A nanobody against phosphopantetheine adenylyltransferase

The starting design was a nanobody (VHH) set against phosphopantetheine adenylyltransferase from Actinomycetes. Every structure and binding outcome described here came from computation, not experiment.

Target sequence: MIRALFPGSFDPFTIGHLDIAERAAAQVGELVVGVGANPAKNPMFTVEQRVAMASAALAHLGNVRVAALQGATMDAARGLGAALIVKGVRGADDAAHEAVQAAFNLEAGGIDTWWIPTRPALSHVSSSAVRELFRLGKDAHRYVPPAISRFMTDNRGGS

Starting design: ELQLVESGGGLVQAGGSLTVSCAASGRSISSFHMGWSRQAPGKERELVAGIYGNFVPKYADTVKGRFTISRDNAKNTLYLQMNSLKPEDTAMYYCAAAELSGNLNNARYWGQGTQVTVSG

In silico complex, binder last:
């Protein structure tokens, strides 16, 4: 059985993340979606809220669980017994950044990274874009899984 | 050790309403994903409502709009309000919990169940 780690801040979890998670889960024995415990200085949602949102969005997948991560991604992968890291990749600039991180994780941690190309129709969907729309008071519901859209509206700013 | 005890089941006429409760002890429900599953005779167990991380409710399509899951952390109690009940809602209703790093579809903690019977 292969266990994979899909790490990210997921602030919030998006339909782009959902697509990657579904595709990864179909290829592995277990997928752990790992929520970074120490997000950027001004996170929109707490780690607990982000775990809850991702868990609700992924509830239909029997081989997926969501966990808060501590420390570096490669150490978290090792602690979870994950054989590999899975990442979604949007385009050339994204790939360049991810390649550096993937090489470091392999060299220092012995953990390979597999990429799943983002569907073209979802290439514009990102947590940062959702946060920007939300901050401007614009409707971002089409970019997040339906399971969490009401929660996001009701719980702005990490309450 | 988390322990779960359901109550509030009974006989209800079609179209009626019923609230079932799940009293938890040993640990706080705030540390779990909590949910309600049901099982009718000869059927597989079905997760009908979950509240993930005590924050995010989710419902099976068969009960969406009719059932509401809620919690009271002060009383360490989970609730399921069931409205517009149909004969096909007849089942044993189980309270379930999974660690926050787990999944309600593979819940580790279960109550003994409370029977809900919808007639008419």
């Amino acid at each position: 059985m292969i266990r994979a780690l899909f790490p990210g801040s997921f602030d919030p979890f998006t339909i782009g993340h959902l697509d990657i998670a579904e595709r990864a889960a179909a290829q592995v024995g277990e997928l752990v979606v790992g929520v970074g415990a120490n997000p950027a200085k001004n996170p929109m949602f707490t780690v607990e809220q982000r775990v809850a949102m991702a868990s609700a969005a992924l509830a239909h997948l029997g081989n997926v669980r969501v966990a808060a991560l501590q420390g570096a991604t490669m150490d978290a992968a090792r602690g979870l017994g994950a054989a590999l890291i899975v990442k979604g990749v949007r385009g050339a600039d994204d790939a360049a950044h991810e390649a550096v991180q993937a090489a470091f994780n392999l060299e220092a941690g012995g953990i390979d990274t597999w990429w799943i190309p983002t569907r073209p129709a979802l290439s514009h969907v990102s947590s940062s874009a959702v946060r920007e729309l939300f901050r401007l008071g614009k409707d971002a519901h089409r970019y997040v899984p339906p399971a969490i859209s009401r929660f996001m509206t009701d719980n702005r700013g990490g309450s | 050790e988390l322990q779960l005890v359901e109550s509030g089941g009974g006989l209800v006429q079609a179209g009626g309403s019923l609230t079932v409760s799940c009293a938890a002890s040993g640990r706080s429900i705030s540390s779990f994903h909590m949910g309600w599953s049901r099982q009718a005779p000869g059927k597989e167990r079905e997760l009908v409502a979950g509240i993930y991380g005590n924050f995010v409710p989710k419902y099976a399509d068969t009960v969406k709009g009719r059932f509401t899951i809620s919690r009271d952390n002060a009383k360490n109690t989970l609730y399921l309000q069931m409205n517009s009940l149909k004969p096909e809602d007849t089942a044993m209703y189980y309270c379930a919990a999974a660690e926050l790093s787990g999944n309600l579809n593979n819940a580790r903690y279960w109550g003994q169940g409370t029977q809900v019977t919808v007639s008419g």

Numbering is sequential along each chain rather than by an antibody scheme, and residues are the binder's unless assigned to the target.

CDR2 lay on a helical, alanine-rich surface. Tyr52 covered target Ala52, Ser55, Ala56 and Ala59, while Phe55 and Val56 extended the footprint to target Phe151, with Lys58 alongside. His33 of CDR1 hydrogen-bonded to target Ser55. CDR3 followed the adjoining loop and strand, where Asn103, Asn105 and Asn106 bonded to the target's backbone and the main chain of Ser101 bonded to target Arg65.

1. With p.Lys58Ala in CDR2, recognition of the target was predicted to improve. Lysine had hydrogen-bonded to the backbone of target Ala56 and lain against target Ala59 and Ala147, whereas alanine only grazed target Ala56. Removing a charge from this nonpolar patch may have outweighed the lost bond. Meanwhile, Asn103 switched a backbone bond from target Leu61 to target Gly62, which Asn105 now also touched. This variant became the current lead.

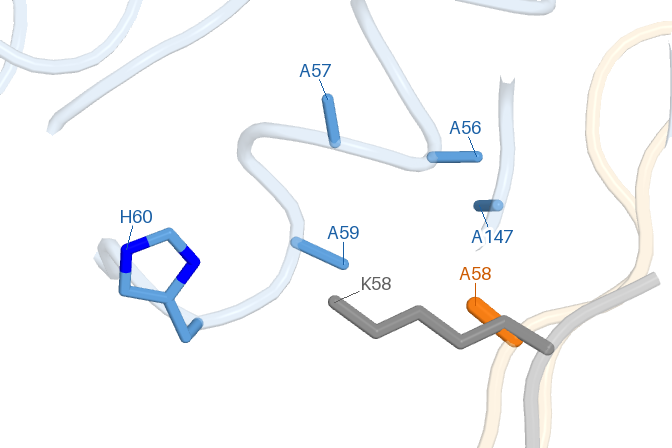
The p.Lys58Ala change, with the old side chain gray, the new one orange, and target residues including Ala56, Ala59 and Ala147 blue. Each close-up shows one of several predicted models, with close polar atoms joined by dashes; the text follows the consensus of the predictions, so the two can differ.

2. Predicted affinity after p.Tyr52Glu stood far below that of the current lead. The ring had covered three target alanines and a serine, and with glutamate no reliable binding arrangement emerged. A carboxylate there would probably shed water without finding a compensating charge.

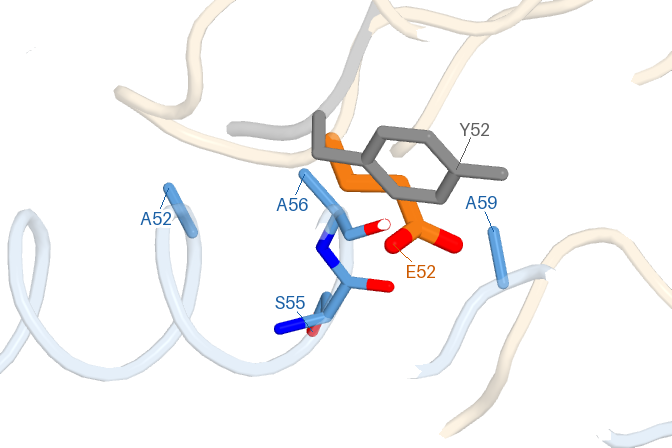
The p.Tyr52Glu variant laid onto the earlier pose, beside target Ala52, Ser55, Ala56 and Ala59.

3. Computed affinity for the target after p.Asn103Tyr, in CDR3, was greatly reduced. Asparagine had bonded to the backbone of target Gly62 and Val64, and the variant could not be placed with confidence. A bulky ring presumably could not reproduce the compact amide's bonding geometry.

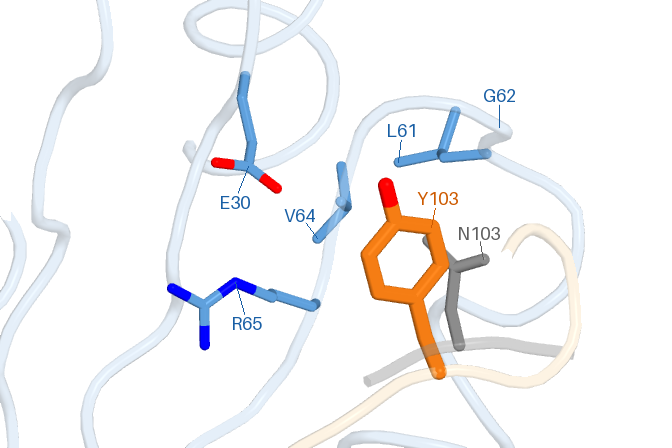
The p.Asn103Tyr change with target Leu61, Gly62, Val64 and Arg65.

4. With p.Gly102Val in CDR3, recognition was expected to continue essentially unaltered. Both residues merely brushed target Arg65. Phe55 gained contact with target Gln49, Asn103 moved its bond back to target Leu61, and Asn105 left target Gly62, with no evident net benefit. Glycine was retained.

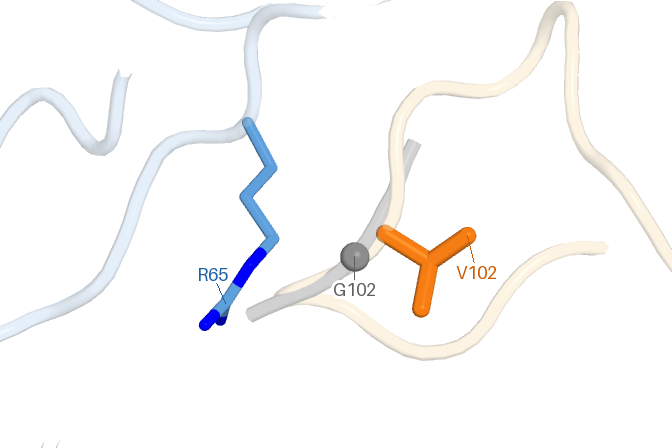
The p.Gly102Val change beside target Arg65.

5. Modelled affinity after p.Tyr52Ser fell far below that of the current lead, and no dependable complex was obtained. Serine kept a hydroxyl but was probably too short to cover the target's alanine patch, suggesting that the ring was what mattered.

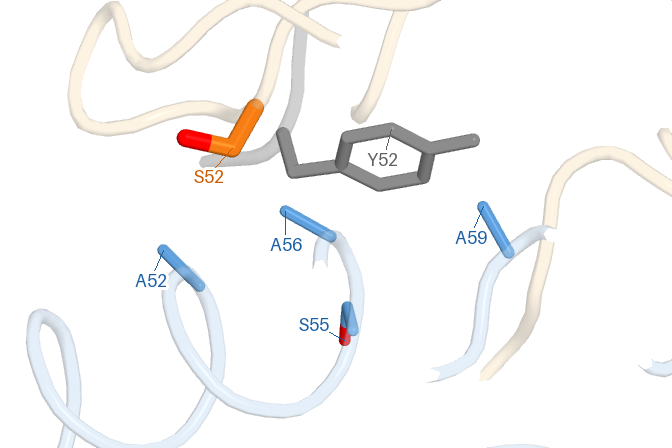
The p.Tyr52Ser variant superimposed on the earlier pose, with target Ala52, Ser55, Ala56 and Ala59.

6. Predicted affinity after p.Val56Ile, in CDR2, was about the same. Isoleucine preserved valine's nonpolar contacts with target Ala52, Met53, Ala56 and Phe151, though not with target Ala147. The extra carbon apparently added nothing useful, and valine stayed.

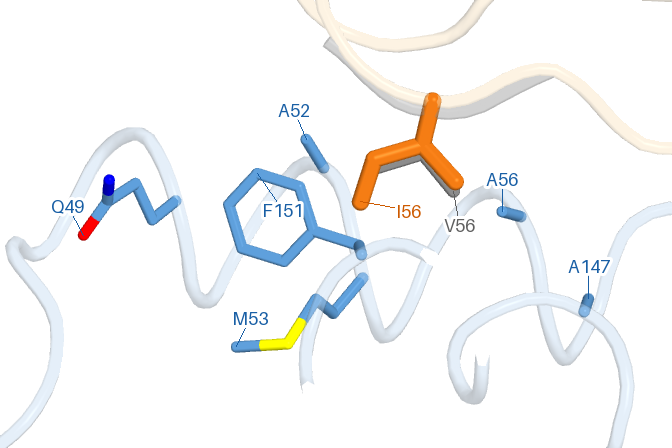
The p.Val56Ile change among target Ala52, Met53, Ala56, Ala147 and Phe151.

7. With p.Gly53Val in CDR2, recognition was predicted to deteriorate sharply. Glycine had made only glancing contact with target Ala52, yet the variant found no convincing placement. A branched side chain may have crowded the target helix or distorted the loop carrying Tyr52.

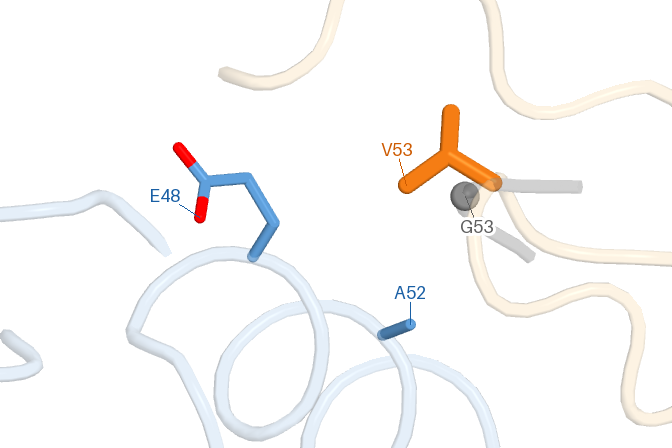
The p.Gly53Val variant laid onto the earlier pose, near target Glu48 and Ala52.

8. Computed affinity after p.Ser28Thr stood roughly level with that of the current lead. Neither residue at this CDR1 position engaged the target consistently, so the added methyl group probably had nothing to act on. The change was not kept.

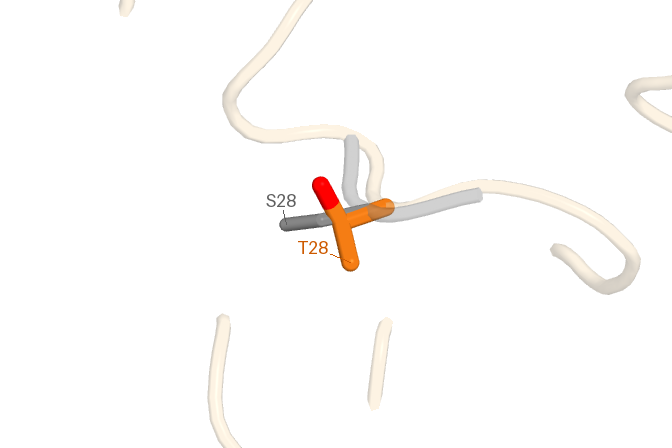
The p.Ser28Thr change, with no target residue near enough to be drawn.

9. Modelled affinity after p.Ser101Thr, in CDR3, was greatly reduced. The hydrogen bond from this residue's main chain to target Arg65 persisted, so the contacts did not explain the loss.

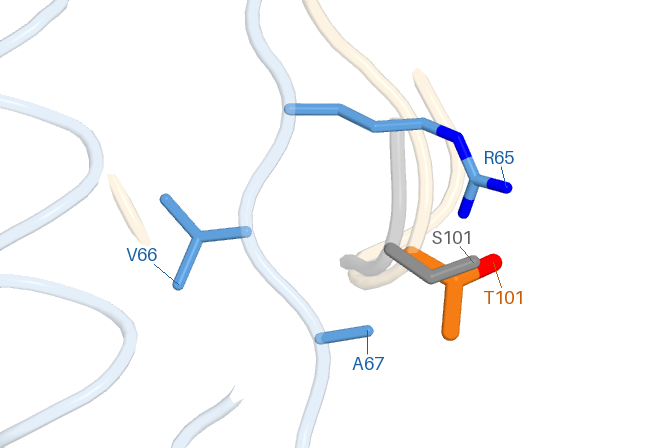
The p.Ser101Thr change alongside target Arg65, Val66 and Ala67.

10. With p.His33Ser in CDR1, recognition was expected to deteriorate. In the current lead, histidine touched target Ser55 only lightly, and serine made no lasting contact at all. The bond from Ser101 to target Arg65 also disappeared, suggesting that histidine helped to position CDR3.

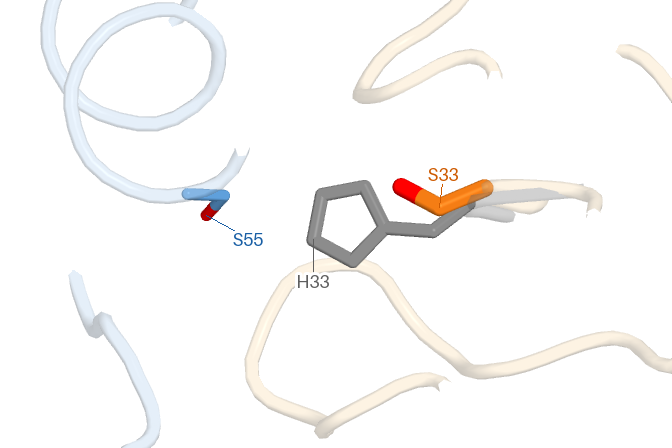
The p.His33Ser change beside target Ser55.

11. Predicted affinity after p.Pro57Thr, in CDR2, stood above that of the current lead. Proline had skimmed target Ala147, and threonine added only a faint contact with target Arg150. Elsewhere, His33 regained its hydrogen bond to target Ser55, and Phe55, Asn103 and Asn105 shifted as in variant 4. Releasing proline's backbone constraint may have let the loops settle better. The change joined p.Lys58Ala in the current lead.

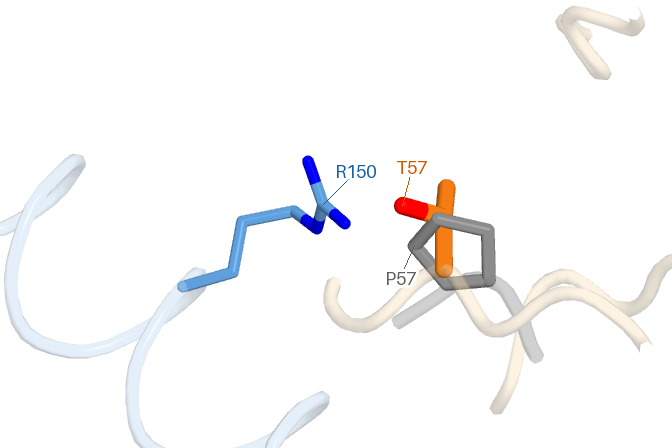
The p.Pro57Thr change near target Arg150.

12. Computed affinity after p.Leu100Met, in CDR3, was essentially unchanged. Leucine had grazed target Val51, Ser55 and Val66, and methionine grazed just the two valines. Neither hydrophobic side chain seemed to contribute much to the interface, and leucine remained.

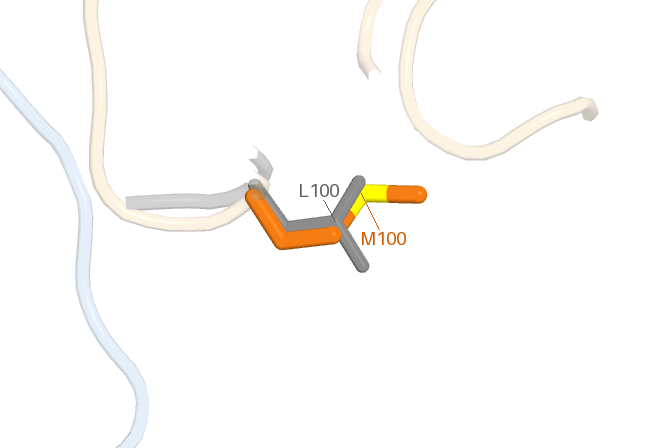
The p.Leu100Met change, shown without target residues.

13. With p.Tyr52Leu, recognition was predicted to deteriorate severely. The ring's packing over the target alanines gave way to an uncertain binding arrangement. Hydrophobicity alone appeared insufficient, perhaps because branched leucine could not supply a broad, flat face.

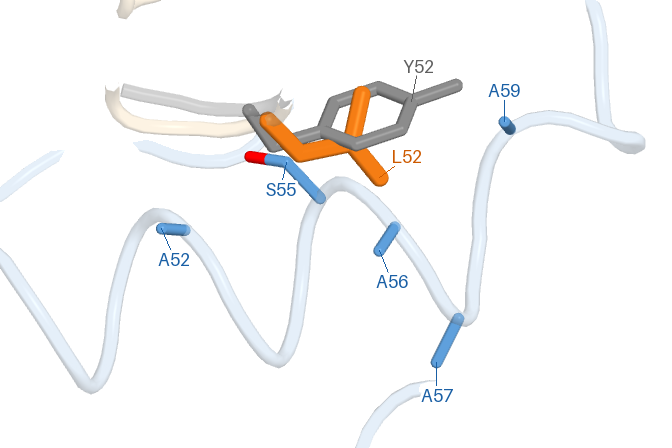
The p.Tyr52Leu variant overlaid on the earlier pose, with target Ala52, Ser55, Ala56 and Ala59.

14. Modelled affinity after p.Asn105Leu, in CDR3, rose above that of the current lead. Asparagine had hydrogen-bonded to the backbone of target Ala59, whereas leucine rested against target His60, Leu61 and Gly62. Covering this loop may have been worth more than a bond for which water could compete. The change was carried forward.

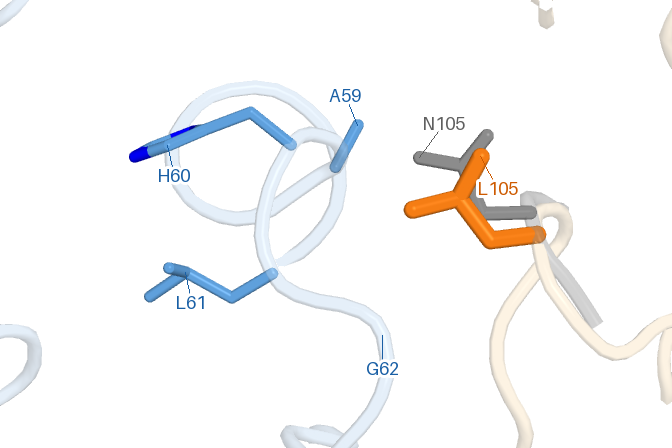
The p.Asn105Leu change with target Ala59, His60, Leu61 and Gly62.

15. Predicted affinity after p.Tyr52Phe was improved. Phenylalanine covered target Ala52, Ser55, Ala56 and Ala59 just as tyrosine had, although Leu105 lost its contact with target Gly62. Tyrosine's hydroxyl had shown no hydrogen bond to the target, so its removal plausibly spared the cost of burying a polar group. This variant became the current lead.

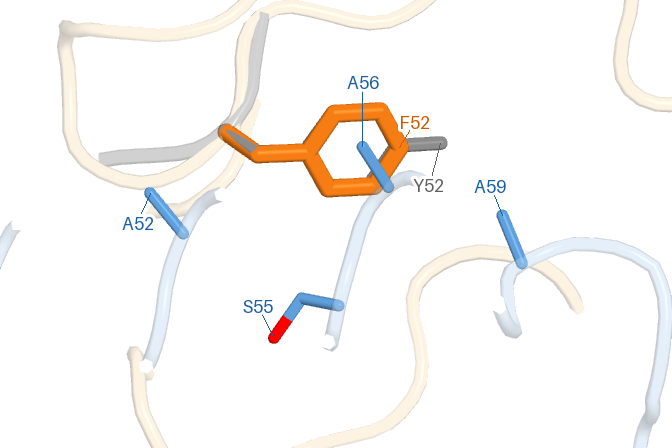
The p.Tyr52Phe change with target Ala52, Ser55, Ala56 and Ala59.

16. With p.Phe55Lys in CDR2, recognition was expected to continue much as before. Phenylalanine had lain against target Glu48, Gln49, Ala52 and Phe151, while lysine only brushed target Phe151 and Ser159. The contacts did not reveal why losing this packing cost so little. Phenylalanine was kept.

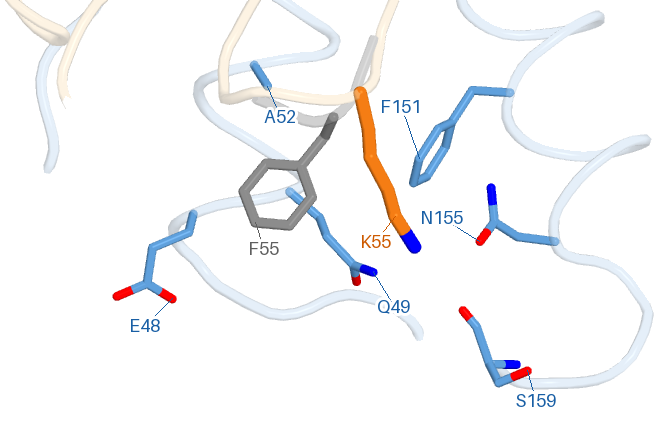
The p.Phe55Lys change among target Glu48, Gln49, Ala52, Phe151 and Ser159.

17. Computed affinity after p.Gly102Glu stood about level with that of the current lead. Like glycine, glutamate scarcely reached target Arg65, and no salt bridge appeared despite the opposite charges. Val56 gained contact with target Ile148, while Asn103 lost its packing against target Gly62. The change was not adopted.

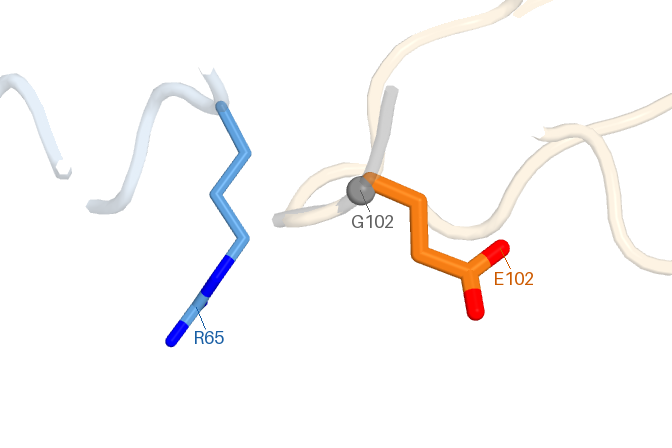
The p.Gly102Glu change beside target Arg65.

The best design overall was variant 15, which combined p.Tyr52Phe, p.Pro57Thr, p.Lys58Ala and p.Asn105Leu. Its predicted binding was far better than that of the starting design, and its interface was modelled with confidence.

Final design: ELQLVESGGGLVQAGGSLTVSCAASGRSISSFHMGWSRQAPGKERELVAGIFGNFVTAYADTVKGRFTISRDNAKNTLYLQMNSLKPEDTAMYYCAAAELSGNLLNARYWGQGTQVTVSG

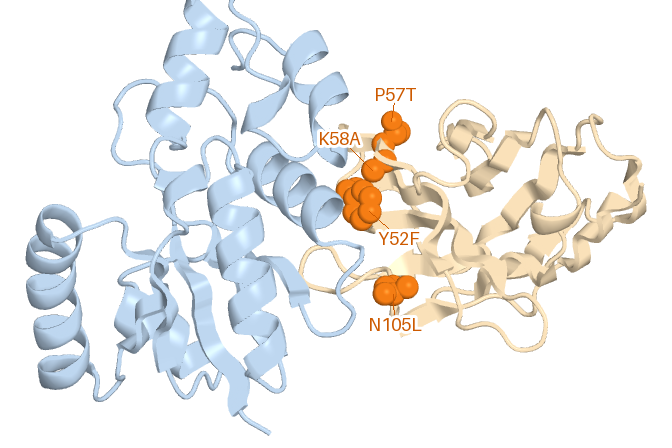
The final complex, with the target pale blue, the binder pale orange, and side chains that differ from the start as orange spheres.

Against the target's helical surface, the predictions favored nonpolar CDR2 side chains. Position 52 called for an aromatic ring, preferably phenylalanine, and position 56 accepted valine or isoleucine. Alanine was preferred to lysine at 58, and threonine to proline at 57. At the edge of this patch, His33 supplied a hydrogen bond to target Ser55.

Along the target's loop and strand, the predictions favored compact polar residues at 101 and 103: Ser101 bonded through its main chain to target Arg65, and Asn103 to the backbone of target Leu61 and Val64. Asn106, never varied, bonded to the backbone of target Gly62. Leucine was preferred at 105, although it was not among the final model's principal contacts.

The changes tried at 28, 55, 100 and 102 made little difference. Those to avoid, according to the predictions, were replacing the ring at 52 with an acidic, small or aliphatic side chain, adding bulk at Gly53, Ser101 or Asn103, and, less severely, shortening His33 to serine.